# Side-chain changes in a minibinder against an Hpt domain-containing protein

The target is an Hpt domain-containing protein from a Planctomycetales bacterium.

Target sequence: MKPTEDVLDREAALSAALHDPSLLSQLVGLFAGYYPGLLDDIRDAVSAQDSVQVRETVHRLKGAIGTFHSREAFQTARKLEAMAKDGELADAMLTYRQLAEQVLTLAAVLDHLVLELQSETANG

Starting binder: SKALLKQAYNVASKFAKKLKKKIKKLSPDDKKEIRKYKRQAHRYFQMVKGIEGGEKAAKELREKYGFDPDEDFDDDFDD

Modelled complex:
Amino acid sequence: MKPTEDVLDREAALSAALHDPSLLSQLVGLFAGYYPGLLDDIRDAVSAQDSVQVRETVHRLKGAIGTFHSREAFQTARKLEAMAKDGELADAMLTYRQLAEQVLTLAAVLDHLVLELQSETANG
Amino acid sequence: SKALLKQAYNVASKFAKKLKKKIKKLSPDDKKEIRKYKRQAHRYFQMVKGIEGGEKAAKELREKYGFDPDEDFDDDFDD
């Protein structure tokens, strides 16, 4: 079953961009440039068992995910952040992979939404 | 990178200006709606802060548009 409510609420994403498709496109573009380095840094920190770095880097990614009101990805980021805060990183790589998958899916859904909106407005 | 930071600053500035304007139109008694807009602005500032070299820029944006740097929204997930 596809957890559609977990990936992206289209109306919530548009609301976050003040219902301005151009602003949404810019925000999605920023996210696309922002998240890959964070995911790499989190993976490296988990591999190194560096709880402080995991917590700090996941916190940044969690905030960006929150911008788009993506509940599932946000909750997974909170879980990984809590594991790092507690120093319990034994299973953190599994949680990281879940988070990375959810972030990649979120980015793809956002790109698709932007393309849909551009098609509706630019070439009428 | 420096290009990403400049892009993030410009976008966050545009959103912050619009959000402050929306807040000014609300009654002080509209606390839930005001908090919603402040949370949106906070998330944009945090994205700027998270980019290399962005901490000063995020602080400047909060000061420029009068958003409280001590107000915490990071674990809020409603809306």
């Amino acid at each position: 079953m596809k957890p559609t409510e977990d990936v992206l609420d289209r109306e919530a994403a548009l609301s976050a961009a003040l219902h301005d498709p151009s602003l949404l496109s810019q925000l999605v573009g920023l996210f696309a440039g922002y998240y890959p380095g964070l995911l790499d840094d989190i993976r490296d920190a988990v591999s190194a068992q560096d709880s402080v770095q995991v917590r700090e880097t996941v916190h940044r990614l969690k905030g960006a995910i929150g911008t788009f009101h993506s509940r599932e990805a946000f909750q997974t980021a909170r879980k990984l952040e809590a594991m790092a805060k507690d120093g319990e990183l034994a299973d953190a790589m599994l949680t990281y992979r879940q988070l990375a998958e959810q972030v990649l899916t979120l980015a793809a859904v956002l790109d698709h939404l932007v393309l849909e909106l551009q098609s509706e407005t630019a070439n009428g | 990178s420096k290009a990403l930071l400049k892009q993030a600053y410009n976008v966050a500035s545009k959103f912050a200006k619009k959000l402050k304007k929306k807040i000014k139109k609300l009654s002080p008694d509209d606390k839930k709606e005001i908090r919603k807009y402040k949370r949106q602005a906070h998330r944009y500032f945090q994205m700027v802060k998270g980019i290399e070299g962005g901490e000063k820029a995020a602080k400047e944006l909060r000061e420029k548009y009068g958003f409280d740097p001590d107000e915490d929204f990071d674990d809020d997930f409603d809306d």

All structures and effects here are computed, not measured, so real binding may differ.

## 1. F15R/L19I/K22A

In the binder's first helix, Phe15 rests against target Ala17, Leu18, Leu23 and Leu27, while Leu19 and Lys22 also touch target Leu18. The predicted binding verdict is much worse, so the starting binder remains the working design.

The mutant has no reliable modelled placement. A charged arginine among leucines is a plausible culprit, but the three changes cannot be separated.

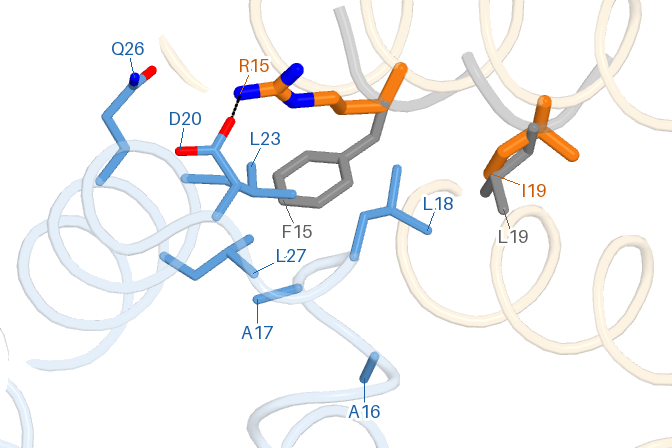
F15R and L19I near target Leu18, Leu23 and Leu27, with old side chains in gray, new ones in orange and target residues in blue. These views use one predicted model apiece and draw its polar contacts as dashes; the description keeps to bonds found in a majority of the models.

## 2. F15I

This change alone replaces the ring that spans target Ala17, Leu18, Leu23 and Leu27. The mutant is predicted to engage the target less tightly than the working design, and is dropped.

Ile15 keeps only Leu23 and Leu27, and binder Lys14 and Lys18 lose Leu23. A new salt bridge from binder Asp78 to target Arg71 does not compensate. Isoleucine is hydrophobic but probably too short to cover the patch.

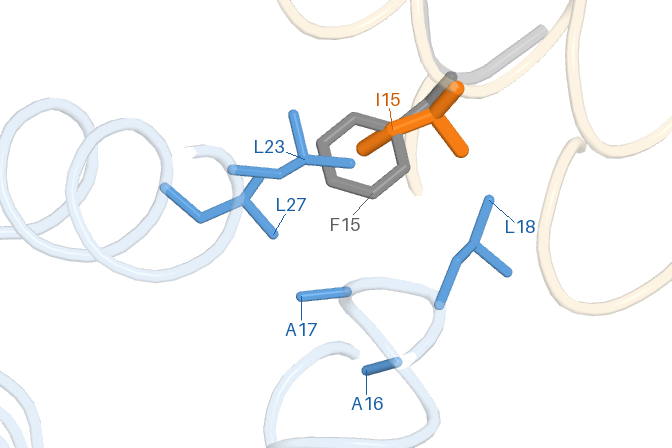
F15I with target Ala17, Leu18, Leu23 and Leu27.

## 3. F15N/M47S/D78S

Besides Phe15 on its leucine patch, this mutant changes binder Met47, which lies against target Leu30, Tyr34 and Ala64 from the second helix, and tail residue Asp78, which grazes target His69. Introducing these changes sharply lowers predicted affinity, and none is kept.

No dependable complex emerges. Swapping two large hydrophobic side chains for small polar ones probably removes much of the buried surface.

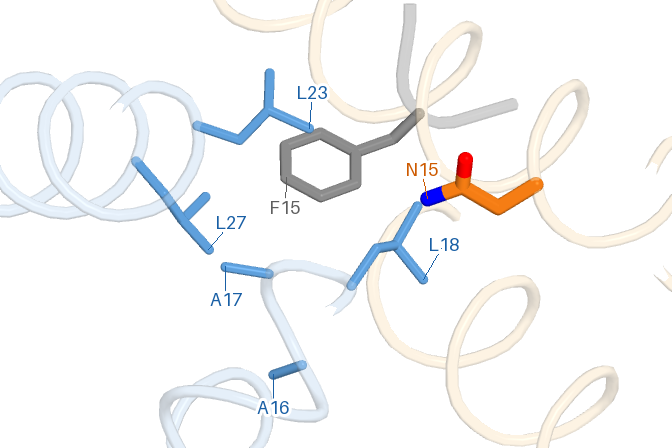
F15N, overlaid on the earlier design's pose, near target Leu18, Leu23 and Leu27.

## 4. L4I/R43T/D75Y

Binder Leu4 touches target Gly33 and Tyr34, and binder Arg43 lies over target Gly66. In the tail, Asp75 forms a salt bridge with target Lys62, though it also sits near the like-charged Glu81. For this mutant, predicted binding deteriorates greatly, and the working design stands.

Ile4 only brushes target Leu30, Thr43 meets Thr67, and Tyr75 finds no steady partner. The lost salt bridge and thinner packing at position 4 may both contribute.

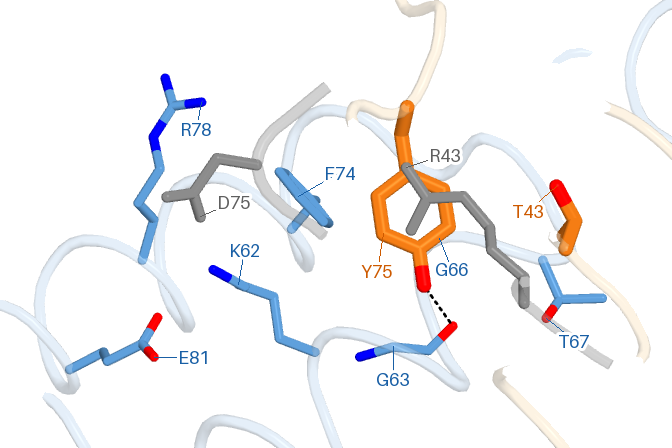
R43T and D75Y near target Lys62, Gly66, Thr67 and Glu81.

## 5. L4F/F15H/R43N

These changes affect binder Leu4 at target Gly33 and Tyr34, Phe15 on the leucine patch, and Arg43 at target Gly66. The computed verdict is weaker binding, so they are discarded.

The binder shifts. Phe4 adds target Leu30 and Asn43 makes a backbone hydrogen bond with Thr67, but His15 holds only Leu23. A smaller, more polar ring probably covers the leucines poorly, though it is not tested alone.

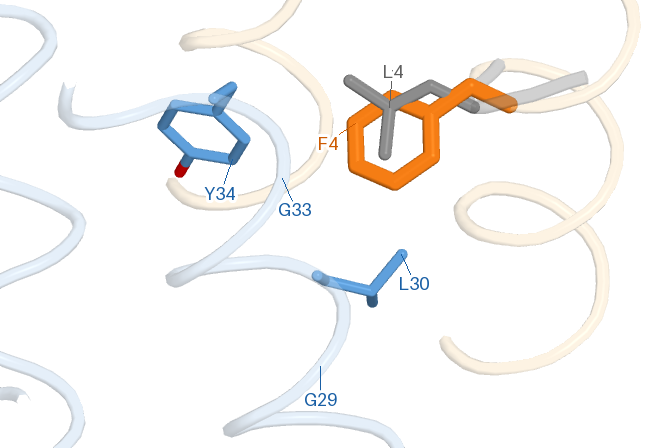
L4F with target Leu30, Gly33 and Tyr34.

## 6. Y9L/F15Y/Q40R

Binder Tyr9 has no steady target contact, Phe15 covers the leucine patch, and Gln40 in the second helix skims target Ser15, Ala16 and Leu18. This mutant is predicted to engage the target more tightly, and it becomes the working design.

Tyr15 retains all three leucines and hydrogen-bonds to the backbone of target Ala16, a bond that binder Tyr44 gives up. Arg40 hydrogen-bonds to target Ser15, including its backbone, while Leu9 stays off the interface. Adding polar contacts while keeping the ring is a reasonable explanation, but no single change can take the credit.

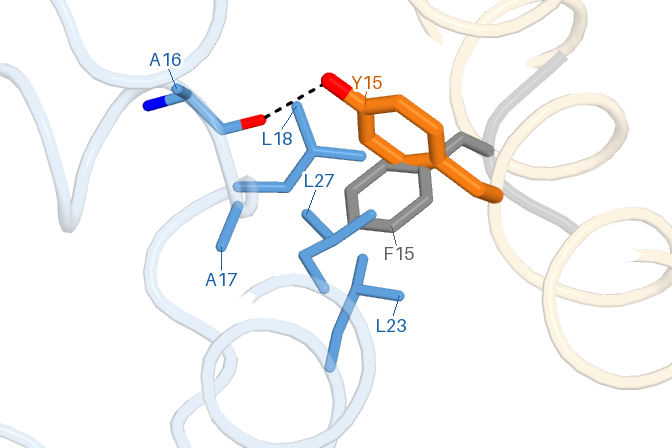
F15Y with target Ala16, Leu18, Leu23 and Leu27.

## 7. A16L

Binder Ala16, in the first helix, makes no lasting contact with the target. Introducing A16L leaves predicted affinity about the same, and the change is not adopted.

Leucine makes no steady contact either, so its extra bulk presumably has nothing on the target to bury.

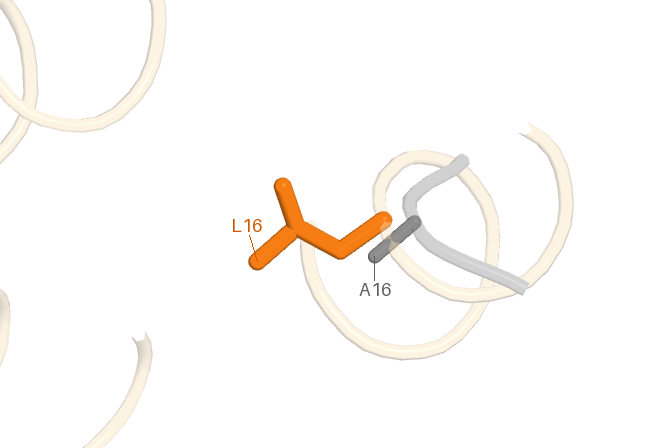
A16L, with no target residue near enough to draw.

## 8. Q7M

Binder Gln7 leans on target Leu30 from the first helix. For the Q7M mutant, predicted binding persists essentially unchanged, and Gln7 stays.

Methionine touches the same leucine. This contact seems to need only a stretch of carbon chain, which both residues offer.

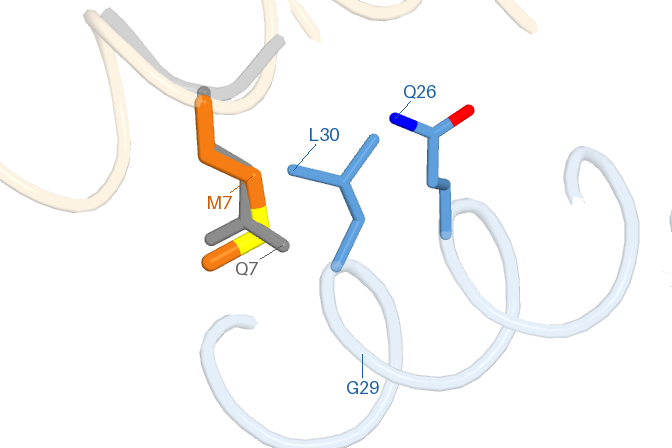
Q7M with target Gln26, Gly29 and Leu30.

## 9. A8K/Y15F/R43I

Binder Ala8 sits against target Leu30, and Tyr15 covers the leucines and bonds to target Ala16. Binder Arg43 now hydrogen-bonds to the backbone of target Gly66 as well as lying over it. The predicted verdict is far weaker binding, and the mutant is set aside.

Its placement is too uncertain to read contacts from. The starting binder accommodates Phe15, so suspicion falls more on crowding by Lys8 or the loss of Arg43.

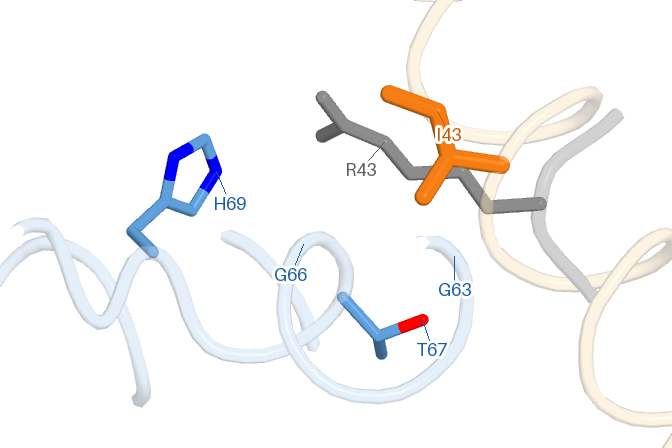
R43I, overlaid on the earlier design's pose, near target Gly63, Gly66 and Thr67.

## 10. D79E

Asp79, the binder's last residue, touches target His69. The binder bearing D79E is predicted to hold the target less tightly than the working design, so aspartate stays.

Glu79 has no steady contact. The charge is unchanged, so the longer side chain may fit less well, although such a small loss explains the result only weakly.

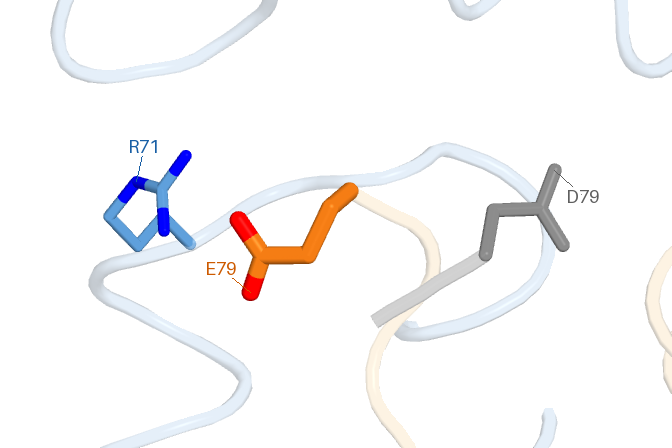
D79E near target Arg71, with the old binder overlaid on the new pose.

## 11. L4A/V11E/I51F

In the working design, binder Leu4 touches target Leu30, Gly33 and Tyr34, and binder Val11 meets target Gln26 and Leu30. Ile51, just past the second helix, rests on target Tyr34. Introducing the three changes lowers predicted affinity, and they are left behind.

Ala4 loses contact, Glu11 keeps only Gln26, and Phe51 moves to Leu30 and Gly33. Despite new hydrogen bonds from the second helix, the first helix's looser cover of Leu30 probably costs more.

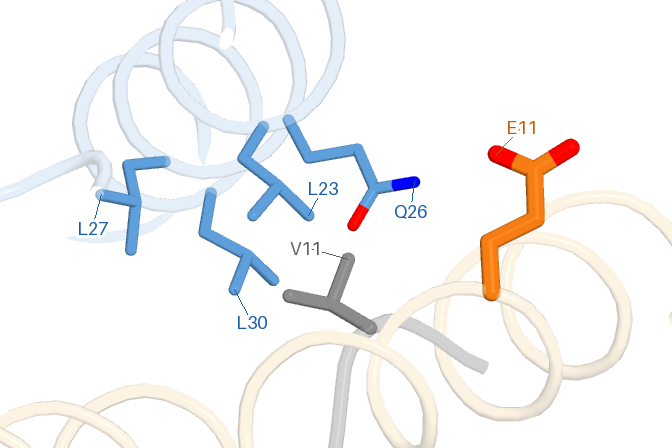
V11E with target Leu23, Gln26, Leu27 and Leu30.

## 12. R40W

Binder Arg40 hydrogen-bonds to target Ser15 and touches Ala16. For R40W, binding is expected to stay about level, and arginine is retained.

Trp40 lies against target Ser15, Ala16 and Leu18, and binder Lys22 regains contact with that leucine. Broader packing apparently makes up for the lost hydrogen bonds.

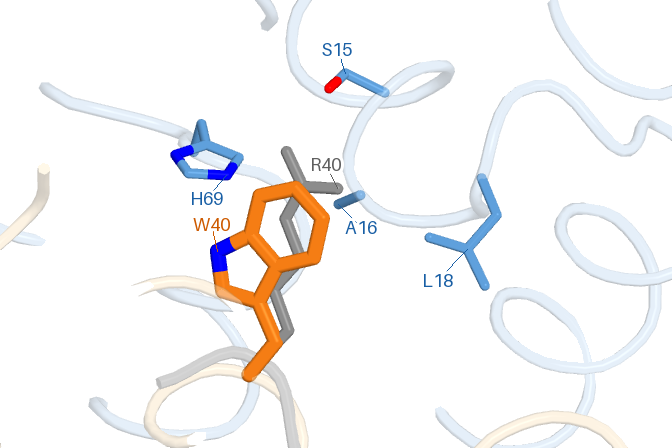
R40W with target Ser15, Ala16 and Leu18.

## 13. G50A

Binder Gly50, at the end of the second helix, only just reaches target Tyr34 and Arg60. The modelled verdict is worse binding, so glycine stays.

Ala50 contacts target Tyr34, Leu38 and Arg60, and hydrogen bonds appear at target His59 and Lys62. These gains do not explain the decline. The methyl may crowd the site, or the helix end may need glycine's flexibility.

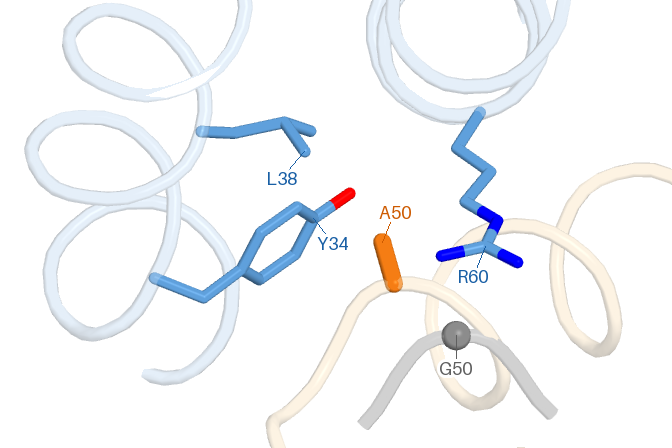
G50A with target Tyr34, Leu38 and Arg60.

## 14. V11D

Binder Val11 nestles against target Gln26 and Leu30. The V11D mutant is predicted to engage the target far less tightly than the working design, and is rejected.

The binder takes a different pose, with Asp11 making no steady contact. Burying a carboxylate beside leucine is likely too costly, which also fits Glu11 losing Leu30 in mutant 11.

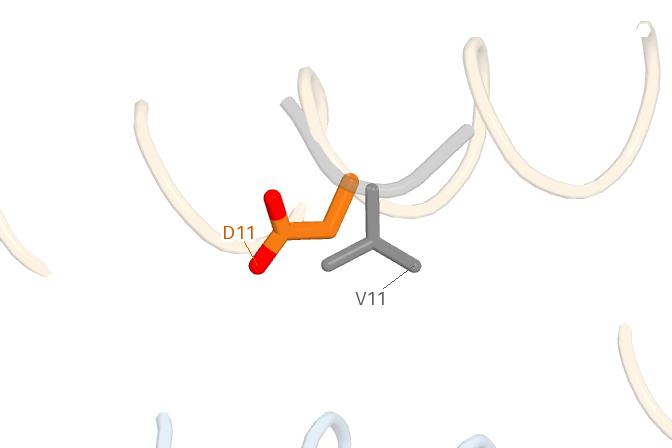
V11D, with the old binder overlaid on the new pose and no target residue near enough to draw.

## 15. Y44L

Binder Tyr44, in the second helix, contacts target Leu27 and Leu30. Introducing Y44L raises predicted affinity, and this mutant becomes the working design.

Leu44 touches only Leu27, and binder Leu4 and Gln7 let go of Leu30. In exchange, binder Val11 reaches target Leu27, Met47 reaches Ala64, and Gln7 hydrogen-bonds to the Gly29 backbone. The smaller side chain probably lets both helices settle better, with tyrosine's hydroxyl dispensable now that Tyr15 bonds to target Ala16.

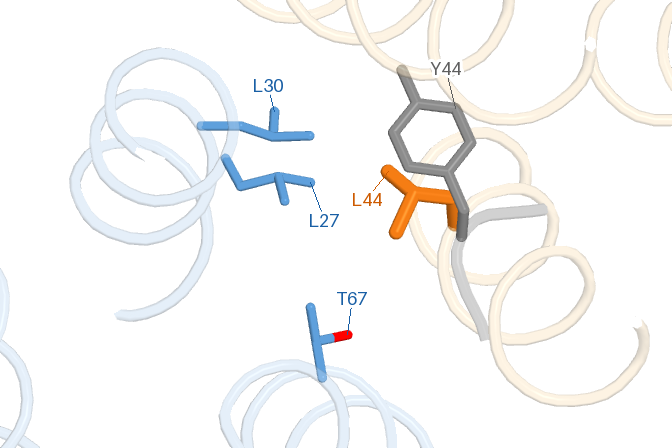
Y44L with target Leu27, Leu30 and Thr67.

## 16. L4I/V11M/D74K

Binder Leu4 touches target Gly33, Val11 meets target Gln26, Leu27 and Leu30, and tail residue Asp74 hydrogen-bonds to target His59. For this mutant, predicted binding deteriorates steeply, and the working design is unchanged.

Ile4 and Lys74 have no steady contacts. Met11 adds target Leu23, but binder Leu44 loses Leu27 and Gln7 loses its hydrogen bond. Crowding by methionine and the charge reversal near target Lys62 are both possible causes.

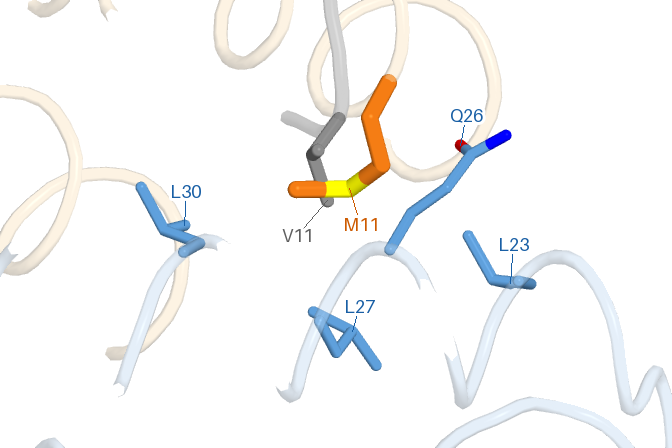
V11M with target Leu23, Gln26, Leu27 and Leu30.

## What the predictions favor

The best design is mutant 15, carrying Y9L/F15Y/Q40R/Y44L. It has a confidently modelled interface and is predicted to bind far better than the starting binder.

Final binder: SKALLKQALNVASKYAKKLKKKIKKLSPDDKKEIRKYKRRAHRLFQMVKGIEGGEKAAKELREKYGFDPDEDFDDDFDD

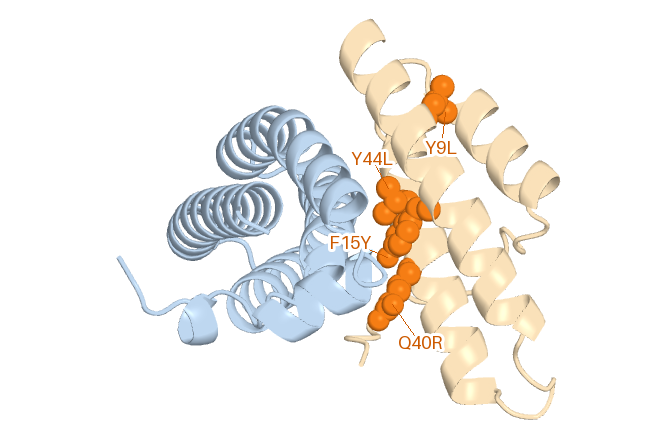
The final complex, with the target in pale blue, the binder in pale orange and side chains that differ from the start as orange spheres.

The predictions favor well-fitted hydrophobic cover for target Leu18, Leu23, Leu27, Leu30 and Tyr34. That means a large aromatic ring at binder position 15, with tyrosine also reaching the target backbone, a compact nonpolar residue at 11, and leucine over tyrosine at 44. Binder Leu4, Ala8, Met47 and Ile51 complete this surface, though they are changed only in combination.

At the edges, binder position 7 accepts glutamine or methionine, and 40 accepts arginine or tryptophan. The favored design also keeps Lys14 and Lys18 paired with target Asp20, and Arg43 against the target Gly66 backbone. In its acidic tail, Asp74 meets target His59, Asp75 pairs with target Lys62 and Arg78, and Phe77 rests on target His69, Ser70, Arg71 and Phe74.

The models argue against negative charge at binder position 11, a shorter side chain at 15, even an added methyl at Gly50, and glutamate in place of Asp79.